# Mutating a minibinder against the tube protein Hcp

The target is Hcp, a type VI secretion system tube protein from Planctomycetota.

Target sequence: MSAFYVTITNSRGQQIKGDVEQEGREETIRGYAFSNRTTIPRHKDTGQPTGNRTHHPIVFSKHVDLSSPLLWEAMTRGETLQKVQFDFYMINKNGENERIYSITLEDAIIVEMQSEKADTAQATGTQAEDMREQLHFTYRTITWEHHGSTHTTSDSWDKS

Starting binder sequence: GRQTATVFFPFGNTIRLELDDDELTVDWIFEEDGDDDDEFFFAPPPDIELRESDDPVEVELRFFPGVTLRFIFYNSQ

Computed backbone of the complex, before any changes:
């Protein structure tokens, strides 16, 4: 199963710890969904761009875990997080988890956090305890890197 | 006015374009799908170019050197 894990460093350089127990990625935050939206204003009569593109906040979903109250506090205080790193893993041909792609945000701010209960209103075992939350990050710098053995890409997507 | 195009990559990576009268929106989306295995193509967020045109509107997505997708949107008549 492909998954990604998030490492968040607060304004003081300390990790905001999650509850991942997998060897090699202990105390990270497990992510379930990630999205990035870009909009470009245009003139409807000419199709021509009318302004600069907008890079909307990064949106990612996680389950509620040990990091949740700390992230909520960071949002309410407007704290600038030094780094938010998303690491995407695949199982390689040897059955080992391998990091294939990373996205790193620098000087990130949580601008929205929304809690969602799992879609099981009646509690049934562990599913009643699996609540999700969605976080929205603005950032000053975004960088992406491909770690795979077969393909290489640029070190930063903010370059041409 | 509203036109859409969607590209599905294997393993949960999706790019969706929406073209409205005043705005082009490009969403890059990853969701864990539970199906896994090899043959994974993970597309980074692309560079986006909106060509200056009245008809058709042309959107170019450049992922990395040598990989480009083009979308052509015709104005409705």
């Amino acid at each position: 199963m492909s998954a990604f894990y998030v490492t968040i460093t607060n304004s003081r350089g300390q990790q905001i710890k999650g509850d991942v127990e997998q060897e090699g990625r202990e105390e990270t935050i497990r992510g379930y969904a990630f999205s990035n939206r870009t909009t470009i204003p245009r003139h409807k009569d000419t199709g021509q761009p009318t302004g600069n593109r907008t890079h909307h906040p990064i949106v990612f979903s996680k389950h509620v875990d040990l990091s949740s109250p700390l992230l909520w506090e960071a949002m309410t205080r407007g704290e600038t997080l030094q780094k938010v790193q998303f690491d995407f893993y695949m199982i390689n041909k040897n059955g080992e988890n391998e990091r294939i792609y990373s996205i790193t945000l620098e000087d990130a701010i949580i601008v929205e956090m929304q809690s969602e209960k799992a879609d099981t209103a009646q509690a049934t075992g562990t599913q009643a305890e699996d609540m999700r939350e969605q976080l929205h990050f603005t950032y000053r710098t975004i960088t992406w890197e491909h770690h795979g053995s077969t393909h290489t890409t640029s070190d930063s997507w903010d370059k041409s | 006015g509203r036109q859409t195009a969607t590209v599905f990559f294997p393993f949960g990576n999706t790019i969706r374009l929406e073209l409205d009268d005043d705005e082009l929106t490009v969403d890059w989306i990853f969701e864990e799908d539970g199906d896994d295995d090899d043959e994974f193509f993970f597309a980074p967020p692309p560079d986006i170019e909106l060509r200056e045109s009245d008809d058709p509107v042309e959107v170019e997505l450049r992922f990395f050197p040598g990989v480009t997708l083009r979308f052509i949107f015709y104005n409705s008549q």

None of these binders has been made or assayed, so every structure and binding effect described here is a prediction.

## 1. E39D

The E39D mutant ranks about level with the starting design. Binder Glu39 lies in a loop and has no lasting contact with Hcp. The shorter aspartate keeps the charge and only grazes target Met90, while binder Glu52 loses its contact with target Gln48. The mutation is not kept.

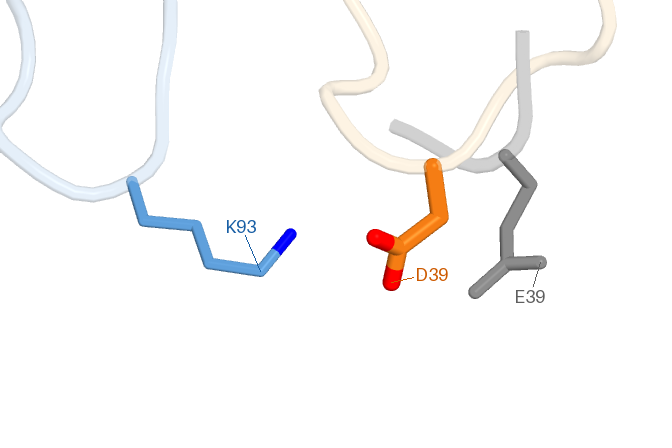
E39D near target Lys93, with the old side chain in gray, the new one in orange and the target in blue. These views use one predicted model apiece and draw its polar contacts as dashes; the text goes by what most predictions agree on, which may be fewer bonds.

## 2. F30L+E52R

Together, F30L+E52R leave predicted affinity essentially unchanged. In the binder's third strand, leucine preserves both roles of Phe30: a backbone hydrogen bond to target Phe34 and packing against target Phe88. At loop position 52, arginine gives up the contact with target Gln48 and finds no stable partner.

The binder also shifts, gaining contacts with target Arg42 and His151 but losing a backbone hydrogen bond to target Lys44. These changes may offset one another. The starting design stays.

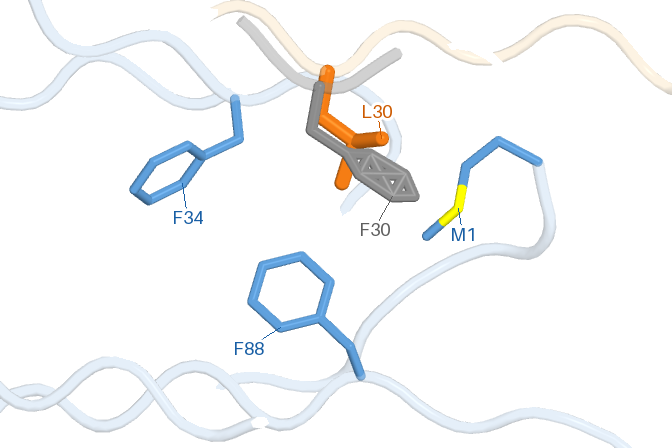
F30L beside target Met1, Phe34 and Phe88.

## 3. E31L+P46V

The E31L+P46V mutant is predicted to bind better than the starting design. In the third strand, binder Glu31 only brushes target Tyr32 and Ala33, whereas leucine rests against Ala33, a suitable nonpolar partner. In the fourth strand, valine lightly touches target Thr153, where Pro46 had no regular partner.

Elsewhere, binder Phe41 meets target Met90, binder Pro44 meets target Ile103, and binder Asp47 forms a salt bridge with target Arg53. The gain cannot be assigned to either mutation alone, and both are carried forward.

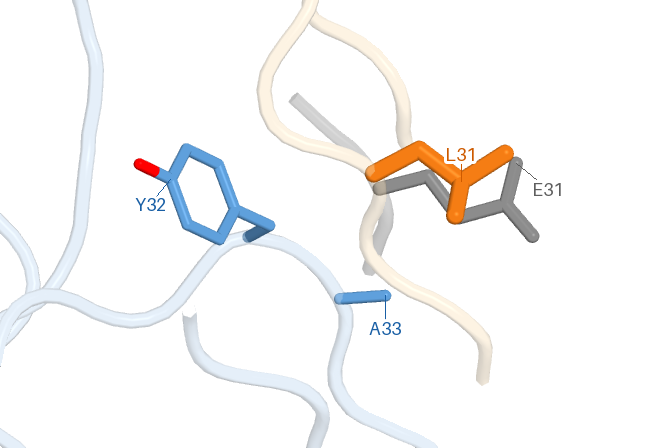
E31L beside target Tyr32 and Ala33.

## 4. I48D

I48D ranks far worse than the best design so far. Binder Ile48, in the fourth strand, lies against target Thr38 and Ile40, and its backbone hydrogen-bonds to target Arg53. With aspartate, the binder can no longer be placed reliably on Hcp. A likely reason is that a short, charged side chain sacrifices hydrophobic packing and is costly to shield from water. Ile48 is retained.

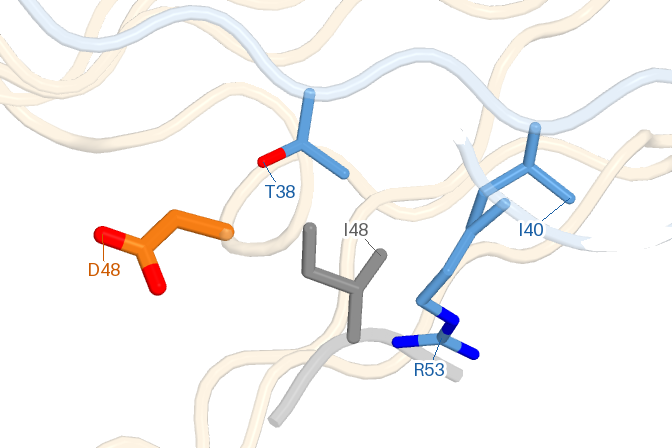
I48D overlaid on the earlier design's pose, with target Thr38, Ile40 and Arg53.

## 5. W28Y

The predicted effect of W28Y is positive. In the third strand, binder Trp28 contacts target Phe34 and Phe88 and shares a backbone hydrogen bond with target Asn36. Tyrosine keeps the Phe34 contact and the hydrogen bond but no longer reaches Phe88.

Binder Pro44 loses contact with target Trp144, and binder Arg16 is no longer close to target Arg37. The smaller ring may let the binder settle with less repulsion between these two positive charges. W28Y joins the best design so far.

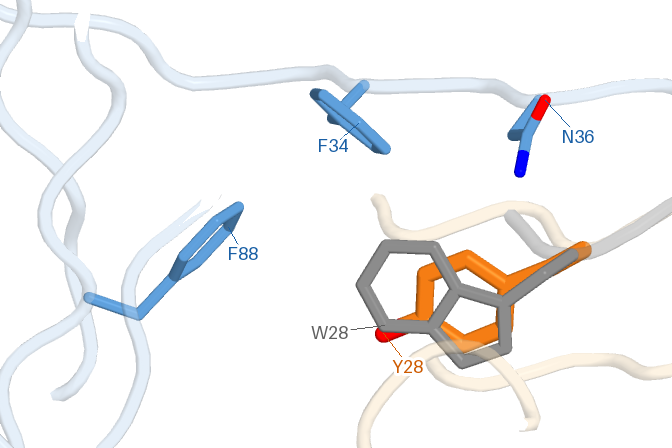
W28Y with target Phe34, Asn36 and Phe88.

## 6. D38P

With D38P, predicted affinity is much lower. Binder Asp38 is a loop residue that only skims target Ile91, yet the mutant has no dependable binding arrangement. So faint a contact does not explain the loss. Proline restricts the backbone and removes its amide hydrogen, which may distort the loop. The mutation is discarded.

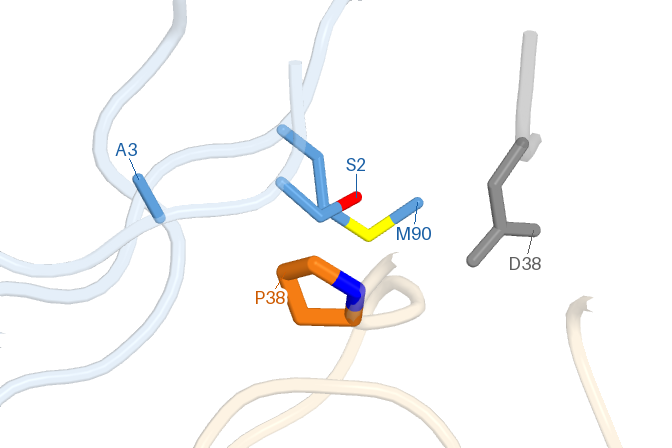
D38P overlaid on the earlier design's pose, near target Ser2, Ala3 and Met90.

## 7. F64A

F64A is predicted to bind far worse than the best design so far. The ring of binder Phe64 extends from a loop to lie against target His146, while alanine makes no persistent contact. Its single methyl group probably cannot replace the broad packing surface of an aromatic ring. Phe64 stays.

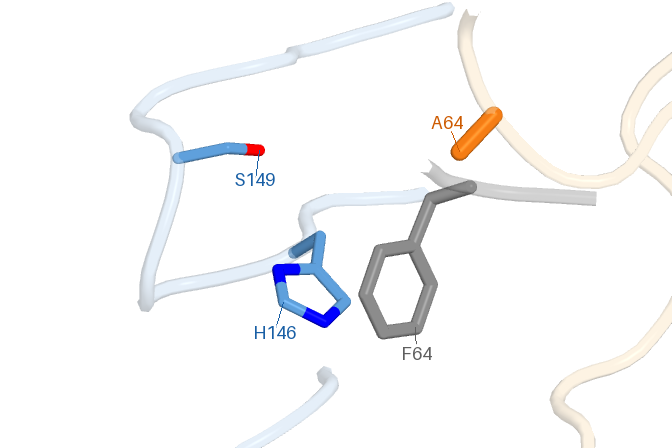
F64A near target His146 and Ser149.

## 8. D20T

D20T has a neutral predicted effect. Binder Asp20, in the second strand, hydrogen-bonds to target Arg42 through its backbone, and threonine does the same. The side chain takes no part in that bond, which may be why the exchange is tolerated. It is not adopted.

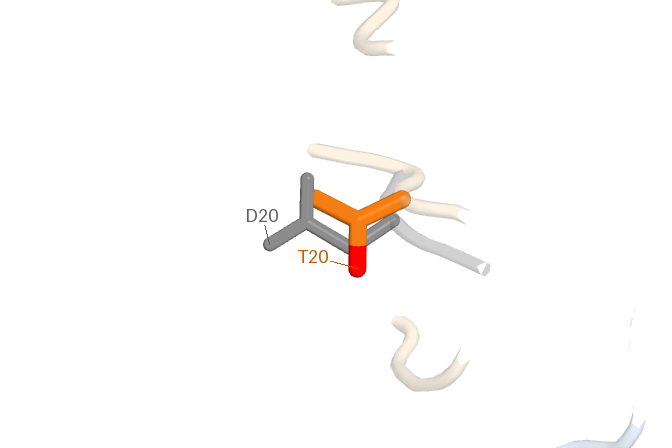
D20T, with no target residue close enough to be drawn.

## 9. A43G

The A43G mutant ranks far better than the best design so far. Binder Ala43 sits in a loop against target Tyr101, whereas glycine makes only glancing contact with target Tyr101 and Ile103. The added packing appears elsewhere: binder Phe64 now presses against target Tyr101 and Ser154, although binder Leu50 leaves target Arg42.

Removing the methyl group, or freeing the backbone, may allow the Phe64 loop to seat more fully. A mutation's effect can thus extend well beyond its own contacts. A43G is carried forward.

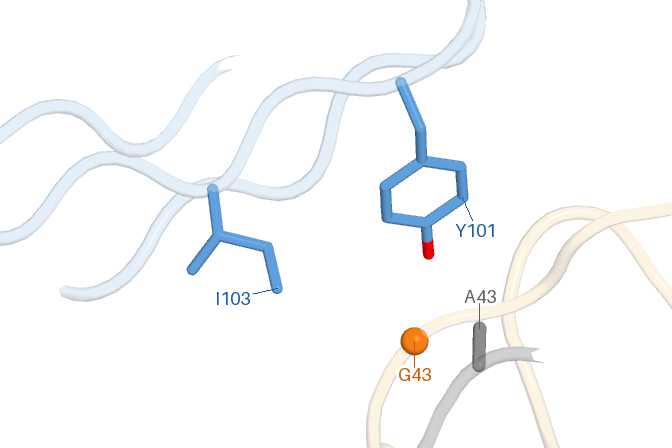
A43G beside target Tyr101 and Ile103.

## 10. P65N

P65N lowers predicted affinity relative to the new best design. Binder Pro65 rests against target His146, and asparagine does not maintain that contact. Its loop neighbor Phe64 also loses a backbone hydrogen bond to target Tyr101 and its packing with target Glu145 and Thr153. The rigid proline plausibly holds Phe64 in position, and it is retained.

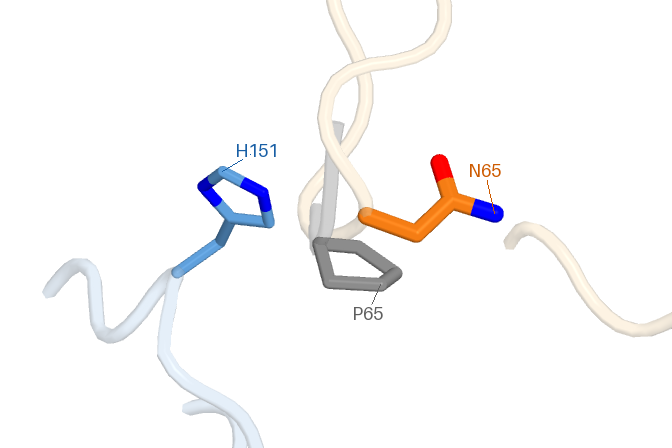
P65N near target His151, with the old binder overlaid on the new pose.

## 11. D33T

The predicted effect of D33T is strongly negative. Binder Asp33, in the loop after the third strand, has no consistent partner on Hcp, yet the mutant yields no convincing complex. Its contacts do not account for this result, though the branched threonine might disfavor a turn that aspartate supports. The mutation is dropped.

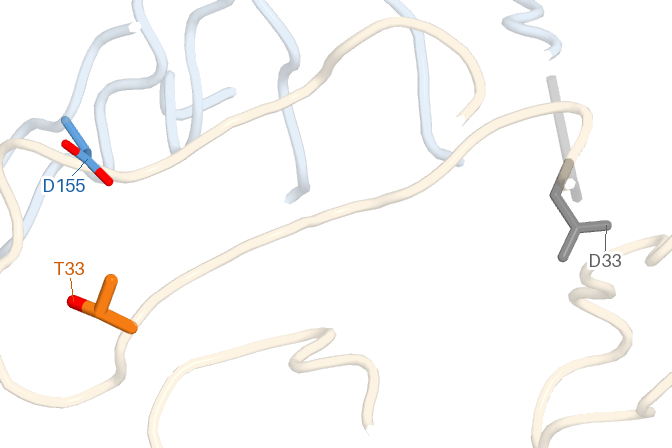
D33T overlaid on the earlier design's pose, with target Asp155.

## 12. D20T

D20T, now made in the design carrying Gly43, again ranks about the same as the best design so far. Either residue supplies the backbone hydrogen bond to target Arg42, supporting the view that this contact depends little on the side chain. Binder Asp20 remains.

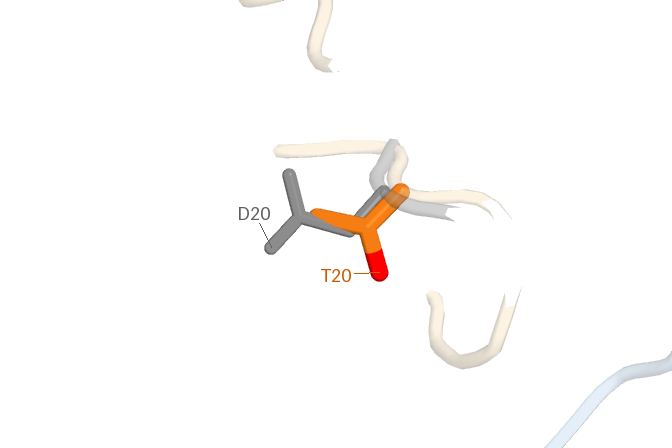
The D20T site on the binder, with no target residue near enough to show.

## 13. D38P+F42L

The double mutant D38P+F42L is predicted to bind much worse. Beforehand, both loop residues make only marginal contacts, binder Asp38 with target Met90 and binder Phe42 with target Tyr101. Afterward, the binder's placement is uncertain. D38P was already damaging alone in an earlier design and may be sufficient here, so the effect of F42L remains unknown. Neither is kept.

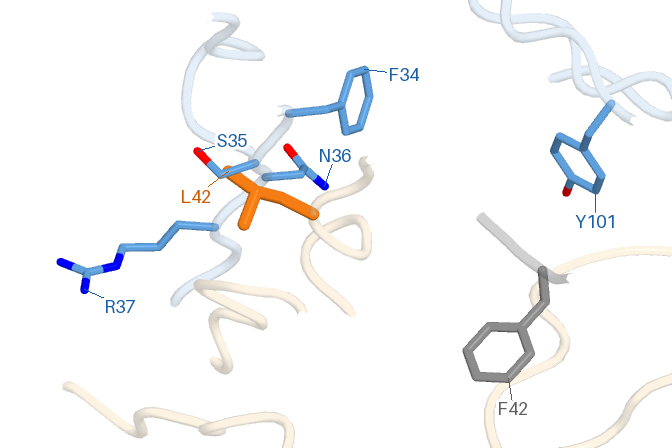
F42L overlaid on the earlier design's pose, with target Phe34, Ser35, Asn36, Arg37 and Tyr101.

## 14. G34D

Predicted affinity hardly moves with G34D. At this binder loop position, a faint contact with target Ser2 gives way to one with target Met1. Neighboring binder Asp33 gains a backbone hydrogen bond to target Ser2, but the extra bond brings no clear advantage. The best design so far is unchanged.

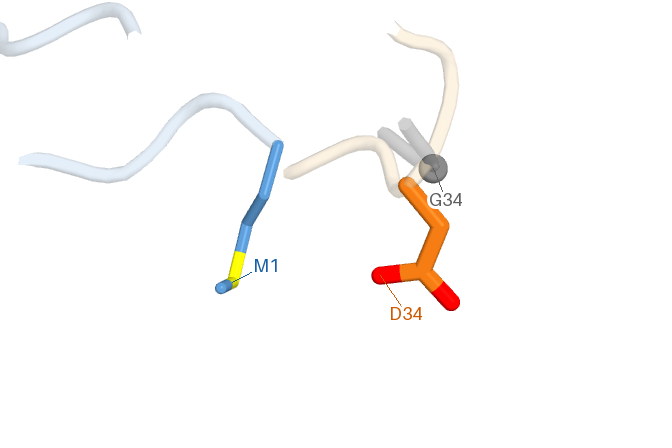
G34D beside target Met1.

## 15. E32L

E32L ranks far worse. Binder Glu32, just past the third strand, forms a salt bridge with target Arg30, lies against target Met1 and Tyr32, and shares a backbone hydrogen bond with that tyrosine. The leucine mutant has no well-defined position on Hcp. Leucine could in principle supply packing and the backbone bond, which points to the missing carboxylate as a likely cause. Glu32 is retained.

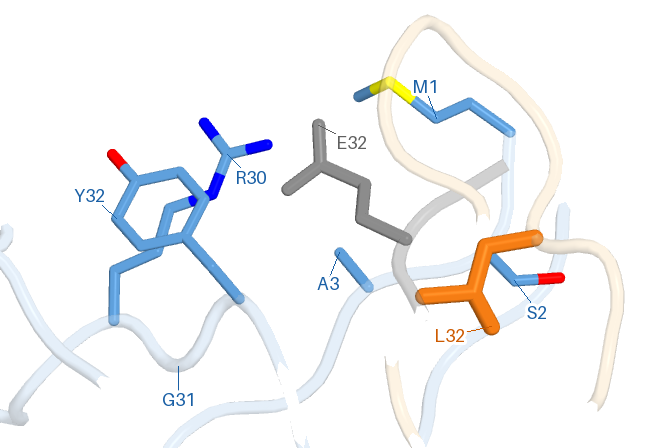
E32L overlaid on the earlier design's pose, with target residues including Met1, Arg30 and Tyr32.

## 16. E32R

For E32R, the predicted effect is also strongly negative, and no trustworthy complex emerges. Arginine is long and polar, but it would replace the salt bridge to target Arg30 with a pair of like charges. Both substitutions at binder position 32 remove the negative charge, suggesting that this charge helps anchor the end of the strand. E32R is set aside.

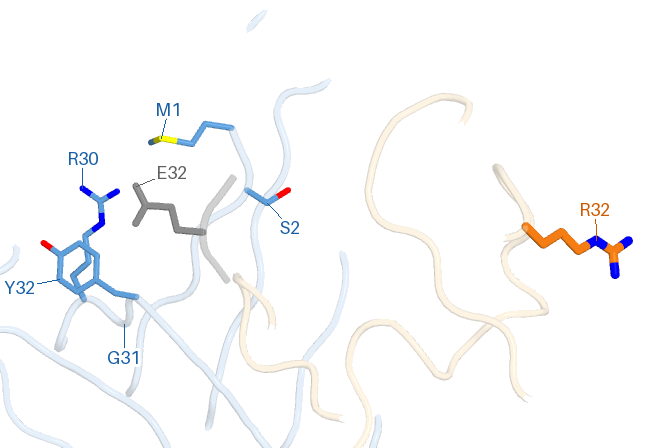
E32R overlaid on the earlier design's pose, with target residues including Met1, Arg30 and Tyr32.

## The resulting design

The best design overall carries W28Y+E31L+A43G+P46V. It is predicted to bind far better than the starting design, and its interface is modelled with confidence.

Final binder sequence: GRQTATVFFPFGNTIRLELDDDELTVDYIFLEDGDDDDEFFFGPPVDIELRESDDPVEVELRFFPGVTLRFIFYNSQ

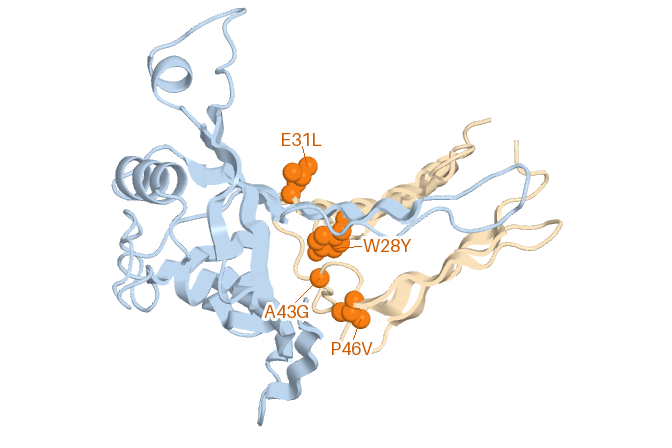
The final complex, with Hcp in pale blue, the binder in pale orange and the side chains that differ from the start as orange spheres.

## What Hcp wants from a binder

The predictions favor a binder that pairs with an Hcp strand. Binder residues 22, 24, 26, 28, 30 and 32 form a ladder of backbone hydrogen bonds running from target Arg42 to Tyr32. Along it, acidic side chains meet arginines: binder Asp27 pairs with target Arg37, and binder Glu32 with target Arg30. Tyrosine is preferred to tryptophan at binder position 28, against target Phe34.

Nonpolar packing supports this pairing. Binder Phe30 meets target Phe88, and binder Ile48 covers target Thr38 and Ile40. Binder Leu31 and Val46, favored as a pair, end up against target Ala33 and Trp144, respectively. The aromatic binder Phe64 occupies a patch around target Tyr101, Trp144 and His146, apparently helped by a rigid proline at binder position 65 and a small glycine at 43.

The predictions disfavor removing the binder's negative charge at 32, placing aspartate at 48, shrinking Phe64 to alanine or exchanging Pro65 for asparagine. They also advise against threonine at 33 and proline at 38, even though these binder loop positions have little direct contact with Hcp.